# Side-chain replacements in a minibinder against PurS

The target is PurS, a subunit of phosphoribosylformylglycinamidine synthase from Actinomycetota: MPTILVEVMPKAELLDPQGKAVSGALTRLGKSEFTDVRIGKRFELTVDGPITDAIRADVQHIADEILSNSVIEDVVAITYPEAE

The starting binder has 93 residues: SYYDLDLIKVVKVDDPHFILTVKFYLGPDKKDPNRIRVIAVVEIKKKGGDPSTIIEEELDDTIPATAKQKDVDALKNMMLEGALLLAELEKGQ

Predicted structure:
């Protein structure tokens, strides 16, 4: 059963609160060579059957309307398995 | 503690290792009238120590003034997740 990947990141202009937390922790541990940390969401959508054009349209809608909030987040990648 | 912003929510998490308090403030952005500002004031008090073991952080963002309640809630949730992650990292570090 094929798996579709959807990756969502906070918009670049927003503070990434989770990324800030990790960066702060790394600095307190003396690991200041890591200048920025950003954290996002990876969704793995498993489909029962072949990936049709209708499924591709559904995935776009799901990514935009359900998996992300377009005011604070961007859908940065949708990855379909290779056609073999 | 934020003069021009309204306190809209307080979240308190009582973990075996810490007490996390997050106060959310909301109001118009003074710099840009087309935006609203959300601030999360984070306090982490580690358990087993004197009150001098307190970690404080401020998370501050703006979003369009046309944002709906669901958008404000999404930003608050993102900030709360950041505060929780900070608390977890501090107890393990």
């Amino acid at each position: 059963m094929p798996t579709i990947l959807v990756e969502v990141m906070p918009k670049a202009e927003l503070l990434d609160p989770q990324g800030k937390a990790v960066s702060g922790a790394l600095t307190r541990l003396g690991k200041s060579e890591f200048t920025d940390v950003r954290i996002g969401k990876r969704f793995e959508l498993t489909v029962d059957g072949p990936i049709t054009d209708a499924i591709r349209a559904d995935v776009q809608h799901i990514a935009d309307e359900i998996l992300s909030n377009s005011v604070i987040e961007d859908v940065v990648a949708i990855t379909y398995p290779e056609a073999e | 503690s934020y003069y021009d912003l309204d306190l809209i929510k307080v979240v308190k998490v009582d973990d075996p290792h810490f007490i996390l308090t997050v106060k959310f403030y909301l109001g118009p952005d003074k710099k840009d009238p087309n935006r609203i500002r959300v601030i999360a004031v984070v306090e982490i008090k580690k358990k087993g120590g004197d009150p001098s073991t307190i970690i404080e952080e401020e998370l501050d963002d703006t979003i369009p003034a046309t944002a709906k309640q669901k958008d404000v809630d999404a930003l608050k949730n993102m900030m709360l997740e950041g505060a929780l992650l900070l608390a977890e990292l501090e107890k393990g570090q």

The site on PurS combines a helical stretch (P17, Q18, K20, A21, V22, A25, R28), loop residues including L14, L15, N69, V71 and I72, and strand residues P10 and E73. Much of it is nonpolar, with positive charges at K20 and R28. The binder meets it with strand 4 and helix 1.

All structures and outcomes here come from computed predictions of the interface, not from measurements. Each variant is compared with the template, the best design up to that point.

## 1. L59R+L85M

Is binding to PurS diminished in the L59R+L85M variant?

Yes, predicted binding is greatly diminished. Binder L59, on strand 4, rests against target L15 and P17. Arginine loses L15 and brings a positive charge near target K20, whose salt bridge to binder E57 disappears. On helix 1, M85 keeps the leucine's contacts with target Q18 and A21 and adds I39. Charge repulsion is a plausible cause, though the replacements are not tested separately.

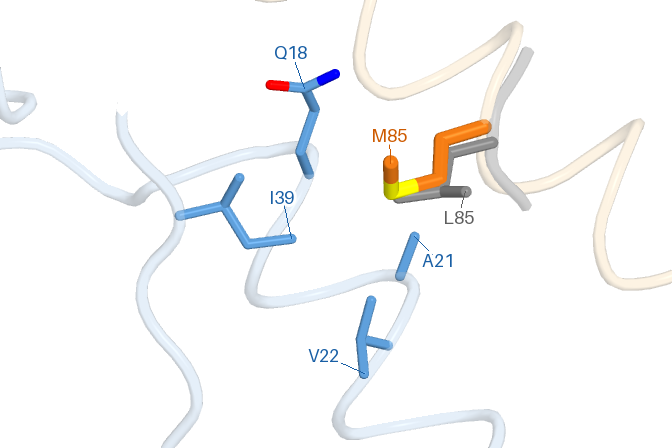
Binder L85M with the old side chain in gray, the new one in orange, and target Q18, A21, V22 and I39 in blue. Here and below, any dashes link polar atoms that lie close in one sampled model; a bond that most other predictions lack is treated as absent in the text.

## 2. D71F

Does the D71F variant gain or lose affinity compared with the template?

It is predicted to lose a great deal. Binder D71, on helix 1, hydrogen-bonds to target N69 and lies against target V71. With phenylalanine, the binder cannot be placed reliably. The ring cannot supply that hydrogen bond, which may explain the loss.

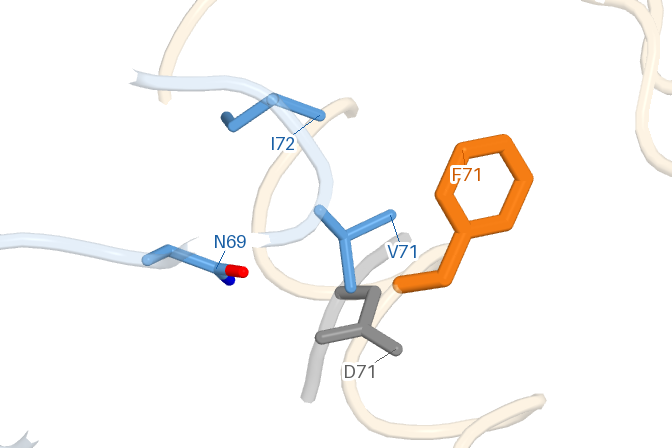
Binder D71F beside target N69, V71 and I72.

## 3. I55K+E81A

If the I55K+E81A variant were made, would it lose grip on the target?

No, its grip is expected to tighten, and it becomes the template. Binder I55, on strand 4, has no consistent partner, while K55 sits near the like charge of target R28. On helix 1, A81 touches target Q18 as the glutamate does, and binder A74 gains target I72. Sparing a carboxylate from partial burial might outweigh the repulsion, but the contacts do not clearly explain the gain.

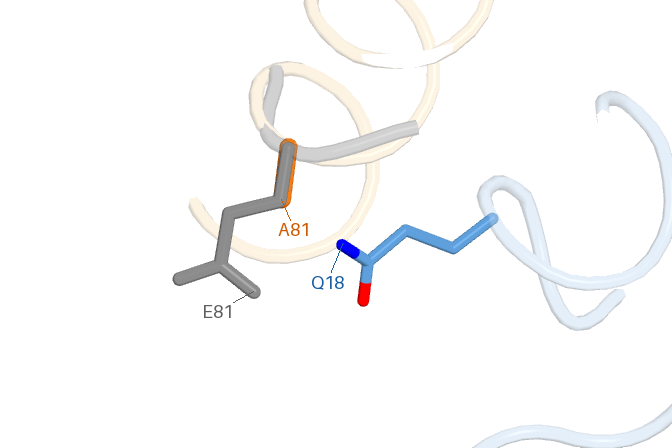
Binder E81A beside target Q18.

## 4. A74V+L75A+L89F

Is binding preserved in the A74V+L75A+L89F variant?

No, modelled binding is sharply reduced. All three positions lie on helix 1. Binder V74 keeps target I72 but loses N69, A75 gives up the leucine's contact with I72, and F89 touches target V22 and A25 but no longer A21. Binder L59 and I63 also lose their contacts, although P64 and M79 gain some. This suggests a shift across the interface that cannot be assigned to one replacement.

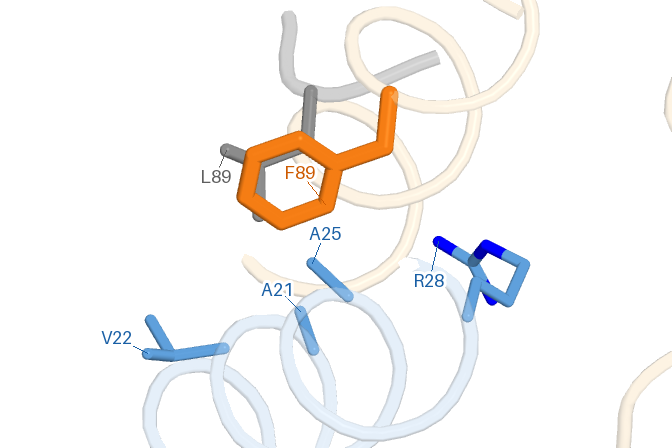
Binder L89F with target A21, V22, A25 and R28.

## 5. L85V+E90S

Is binding diminished in the L85V+E90S variant?

Yes, computed binding falls steeply. On helix 1, the smaller V85 still reaches target Q18 and A21, but S90 gives up the glutamate's salt bridge to target R28. Binder L89 also loses target V22. The missing charge pair probably matters, and valine's poor fit to helices may add to the cost.

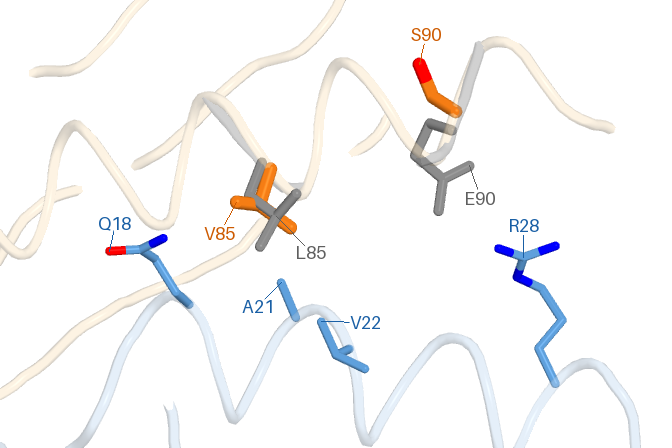
Binder L85V+E90S with target Q18, A21, V22 and R28.

## 6. L59K+A74F+G82E

Does the L59K+A74F+G82E variant gain or lose affinity?

It loses heavily in the prediction, and no dependable bound arrangement emerges. In the template, binder L59 covers target L15 and P17, A74 meets target N69 and I72, and G82 on helix 1 grazes target P17, Q18 and A21. Lysine may repel target K20, while phenylalanine and glutamate may crowd places where the helix runs close to PurS.

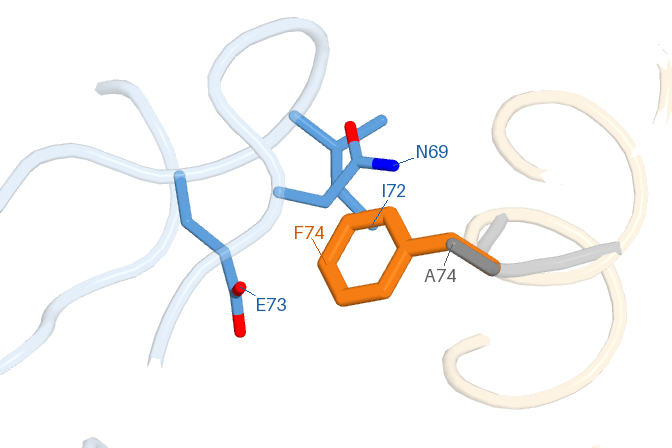
Binder A74F, overlaid on the template's pose, with target N69, I72 and E73.

## 7. I63M+D71T

Would the I63M+D71T variant lose grip on the target?

Yes, its predicted grip loosens greatly. Binder I63, on strand 4, and D71 both lean on target V71 in the template, but the variant's position is too uncertain to assign contacts. Threonine is polar, yet may be unable to reproduce the aspartate's hydrogen bond to target N69. Methionine's share of the loss is unknown.

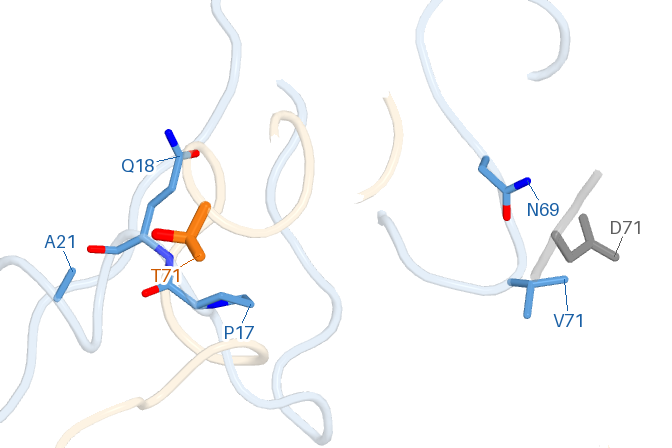
Binder D71T, overlaid on the template's pose, with target P17, Q18, A21, N69 and V71.

## 8. K55W+L59Q+L85I

Is binding preserved in the K55W+L59Q+L85I variant?

No, it is predicted to be reduced. Binder W55 lies against target R28 without the lysine's repulsion, and I85 retains target Q18 and A21. Q59, however, holds target P17 while losing L15. Elsewhere, helix 1 gains contacts with target L14 and P17 and sheds some with I72, A21 and V22. A polar amide at position 59 may cover the nonpolar patch poorly, though too much changes to be sure.

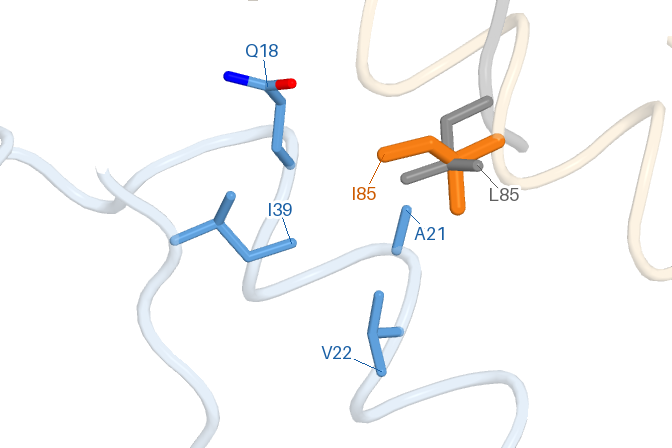
Binder L85I with target Q18, A21, V22 and I39.

## 9. D71V

Is binding diminished in the D71V variant?

Yes, modelled binding is severely diminished, with no trustworthy placement of the binder. Valine is much smaller than phenylalanine, so bulk alone is an unlikely explanation at this position. Both lack the carboxylate with which binder D71 accepts a hydrogen bond from target N69.

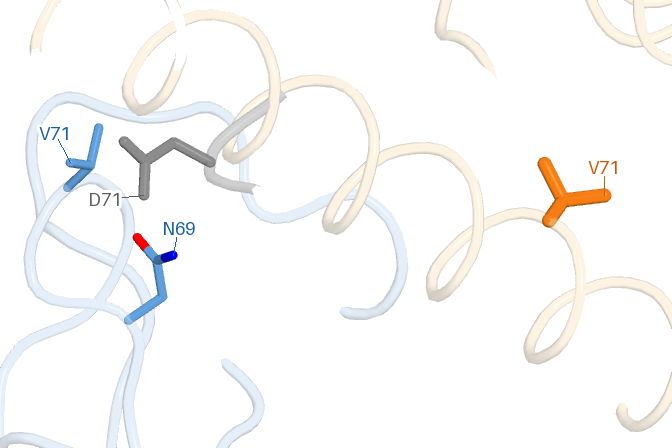
Binder D71V, overlaid on the template's pose, with target N69 and V71.

## 10. K55H+L75F+M78I

Does the K55H+L75F+M78I variant gain or lose affinity?

It loses predicted affinity. Binder H55 only brushes target R28, and F75 keeps the leucine's contact with target I72. On helix 1, M78 spans target P10, P17, I72 and E73, whereas isoleucine reaches only P17 and I72. Binder A74 also loses target I72, and P64 takes over from I63 against target V71. Methionine's long, flexible chain may suit this spot better, although its replacement is not isolated.

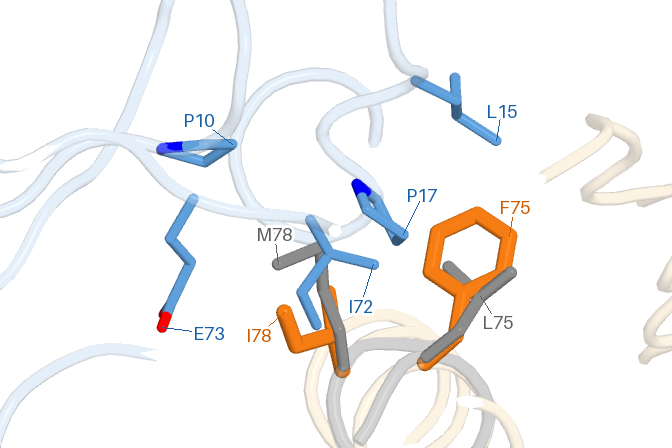
Binder M78I+L75F with target P10, L15, P17, I72 and E73.

## 11. L59Y

If the L59Y variant were made, would it lose grip on the target?

No, its grip is predicted to tighten, and L59Y joins I55K+E81A in the template. Tyrosine meets the same target residues as leucine, L15 and P17, while binder Q93 gains a contact with target R28. The broad ring probably covers the nonpolar patch more fully, without placing a positive charge beside target K20.

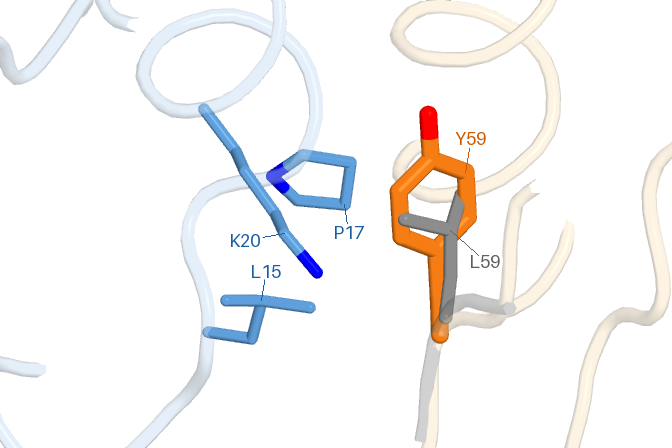
Binder L59Y with target L15, P17 and K20.

## 12. M79Y

Is binding preserved in the M79Y variant?

Yes, computed binding is essentially preserved, and the template stays as it is. Binder M79, on helix 1, only skims target P17, while tyrosine settles against it. Aromatic rings often pair well with proline, but the fuller contact brings no clear benefit here.

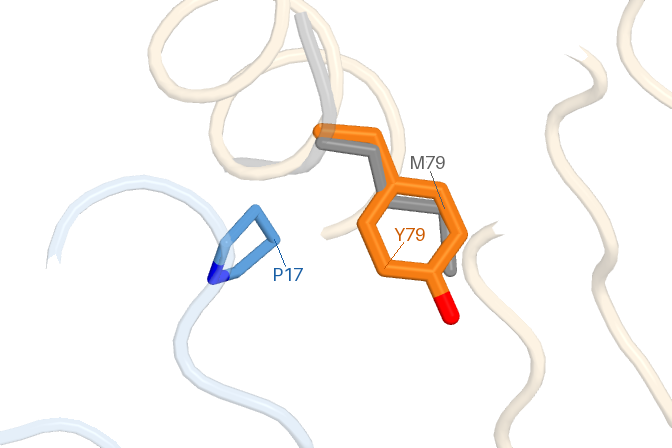
Binder M79Y beside target P17.

## 13. V41P+D61N

Is binding diminished in the V41P+D61N variant?

Yes, predicted binding drops drastically, and the bound arrangement is uncertain. In the template, D61 on strand 4 touches target L14 and L15 and hydrogen-bonds to the L15 backbone. Binder V41, on strand 3, has no lasting target contact. Proline removes a backbone hydrogen-bond donor and fits poorly within a sheet, so it may disturb the binder's own fold.

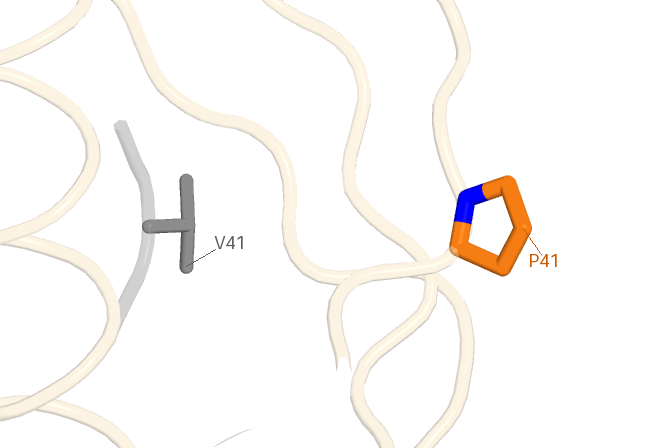
Binder V41P, overlaid on the template's pose, with no target residue near enough to draw.

## 14. D71L

Does the D71L variant gain or lose affinity compared with the template?

It is expected to lose much of its affinity, and no convincing complex is found. Leucine resembles aspartate in shape and might seem a good neighbor for target V71, but its side chain cannot hydrogen-bond to target N69. Aspartate's polar chemistry appears to matter more than its outline.

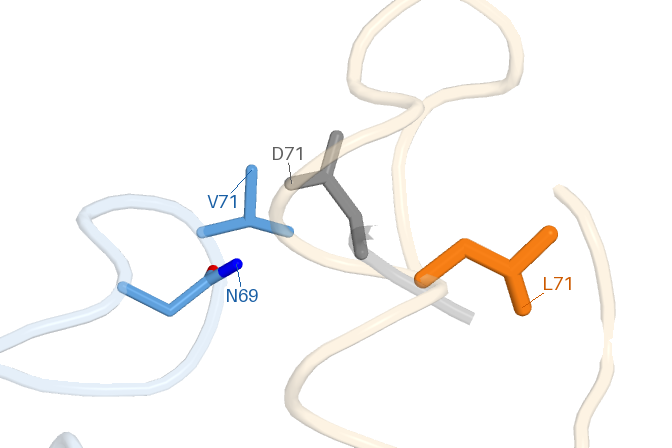
Binder D71L, overlaid on the template's pose, with target N69 and V71.

## 15. D61N+M79Y+K91F

Would the D61N+M79Y+K91F variant lose grip on the target?

No, its modelled grip tightens, and all three replacements enter the template. Binder N61 keeps the aspartate's contacts with target L14 and L15, including the backbone hydrogen bond. Y79 rests on target P17, while position 91 on helix 1 has no regular target partner before or after. Binder M78 gains target L14, and Q93 loses target R28.

M79Y alone makes little difference, so the gain may come from either other replacement or from the combination. The tolerance of N61 also points to proline as the likelier problem in variant 13.

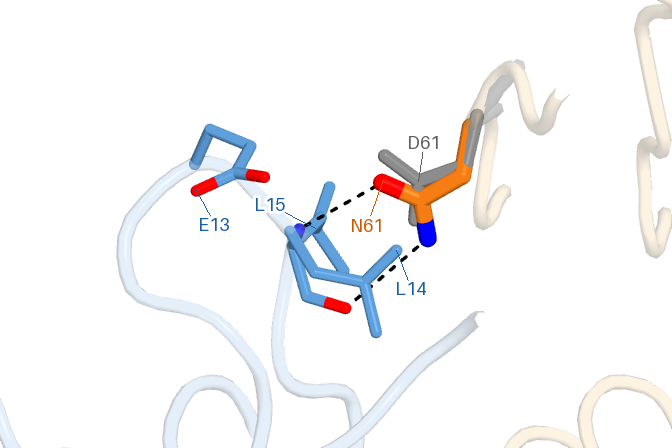
Binder D61N with target E13, L14 and L15.

## 16. Y59W

Is binding preserved in the Y59W variant?

Yes, it is predicted to be about the same, and the template keeps tyrosine. Tryptophan likewise covers target L15 and P17. Binder E57 loses its contact and salt bridge with target K20, while L89 gains target V22. These changes may offset each other, and either ring seems to suit the patch.

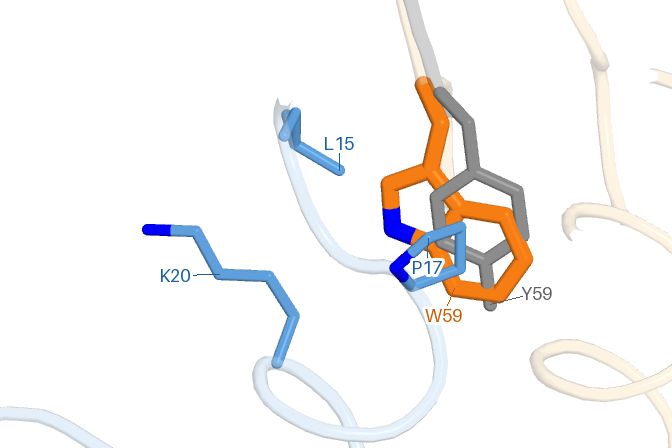
Binder Y59W with target L15, P17 and K20.

## 17. D60P

Is binding diminished in the D60P variant?

No, computed binding is undiminished, but it is no stronger, so the template is unchanged. Binder D60, on strand 4, scarcely reaches target L15, whereas proline sits against it. The added nonpolar contact may be too small to matter, or may be balanced by a cost to the strand.

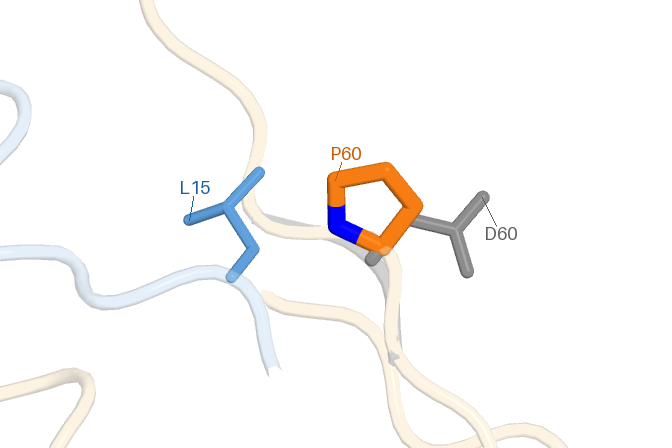
Binder D60P beside target L15.

## 18. D71V+M78K+G82N

Does the D71V+M78K+G82N variant gain or lose affinity?

It suffers a large predicted loss and cannot be positioned with confidence. D71V removes the hydrogen-bond partner of target N69 and, judging from variant 9, could account for this alone. Lysine also puts a charge where binder M78 contacts nonpolar target P10, L14, P17 and I72. Asparagine adds bulk where binder G82 passes close to target P17, Q18 and A21.

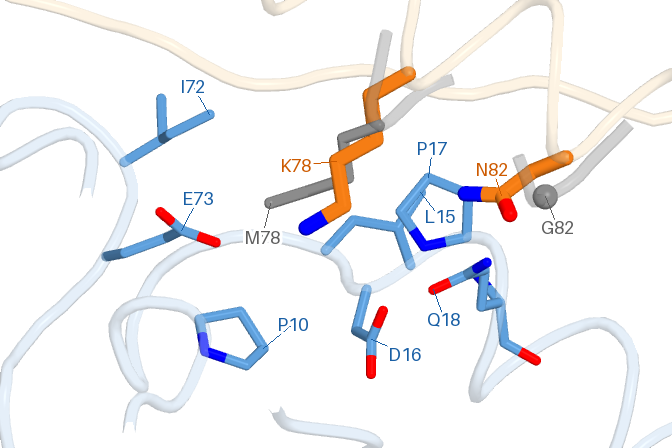
Binder M78K+G82N, overlaid on the template's pose, with target P10, L15, D16, P17, Q18, I72 and E73.

## What PurS wants from a binder

The best design is variant 15, which carries I55K+L59Y+D61N+M79Y+E81A+K91F. It is predicted to bind far better than the start, with a confidently modelled interface.

Its sequence is: SYYDLDLIKVVKVDDPHFILTVKFYLGPDKKDPNRIRVIAVVEIKKKGGDPSTIKEEEYDNTIPATAKQKDVDALKNMYLAGALLLAELEFGQ

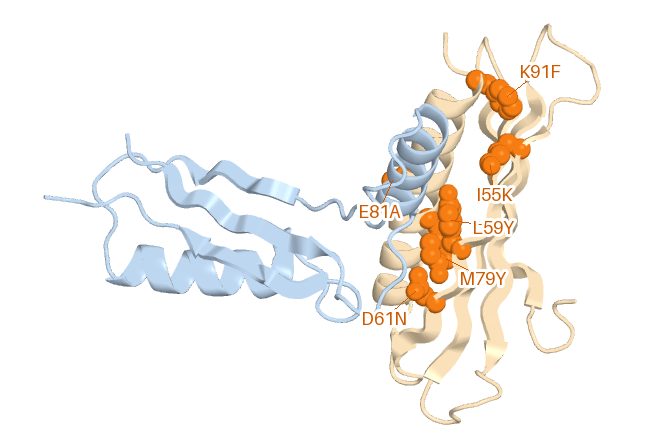
The final complex, with PurS in pale blue, the binder in pale orange and side chains that differ from the start as orange spheres.

The predictions favor a nonpolar contact surface held in place by a few polar interactions. The clearest preferences are aspartate at binder position 71, hydrogen-bonded to target N69, and tyrosine or tryptophan at position 59, over target L15 and P17. At binder position 61, either aspartate or asparagine can bond to the target's L15 backbone.

Combined replacements give less certain support for flexible methionine at binder position 78, leucines at 75, 85 and 89, isoleucine at 63, and small residues at 74, 81 and 82. They also favor keeping binder E57 and E90 opposite target K20 and R28.

The predictions argue against nonpolar side chains at binder position 71 and, more tentatively, against positive charge at 59 or 78, bulk at 82, and proline at 41 in strand 3. An extra contact, as with M79Y or D60P alone, is not always enough to improve predicted binding.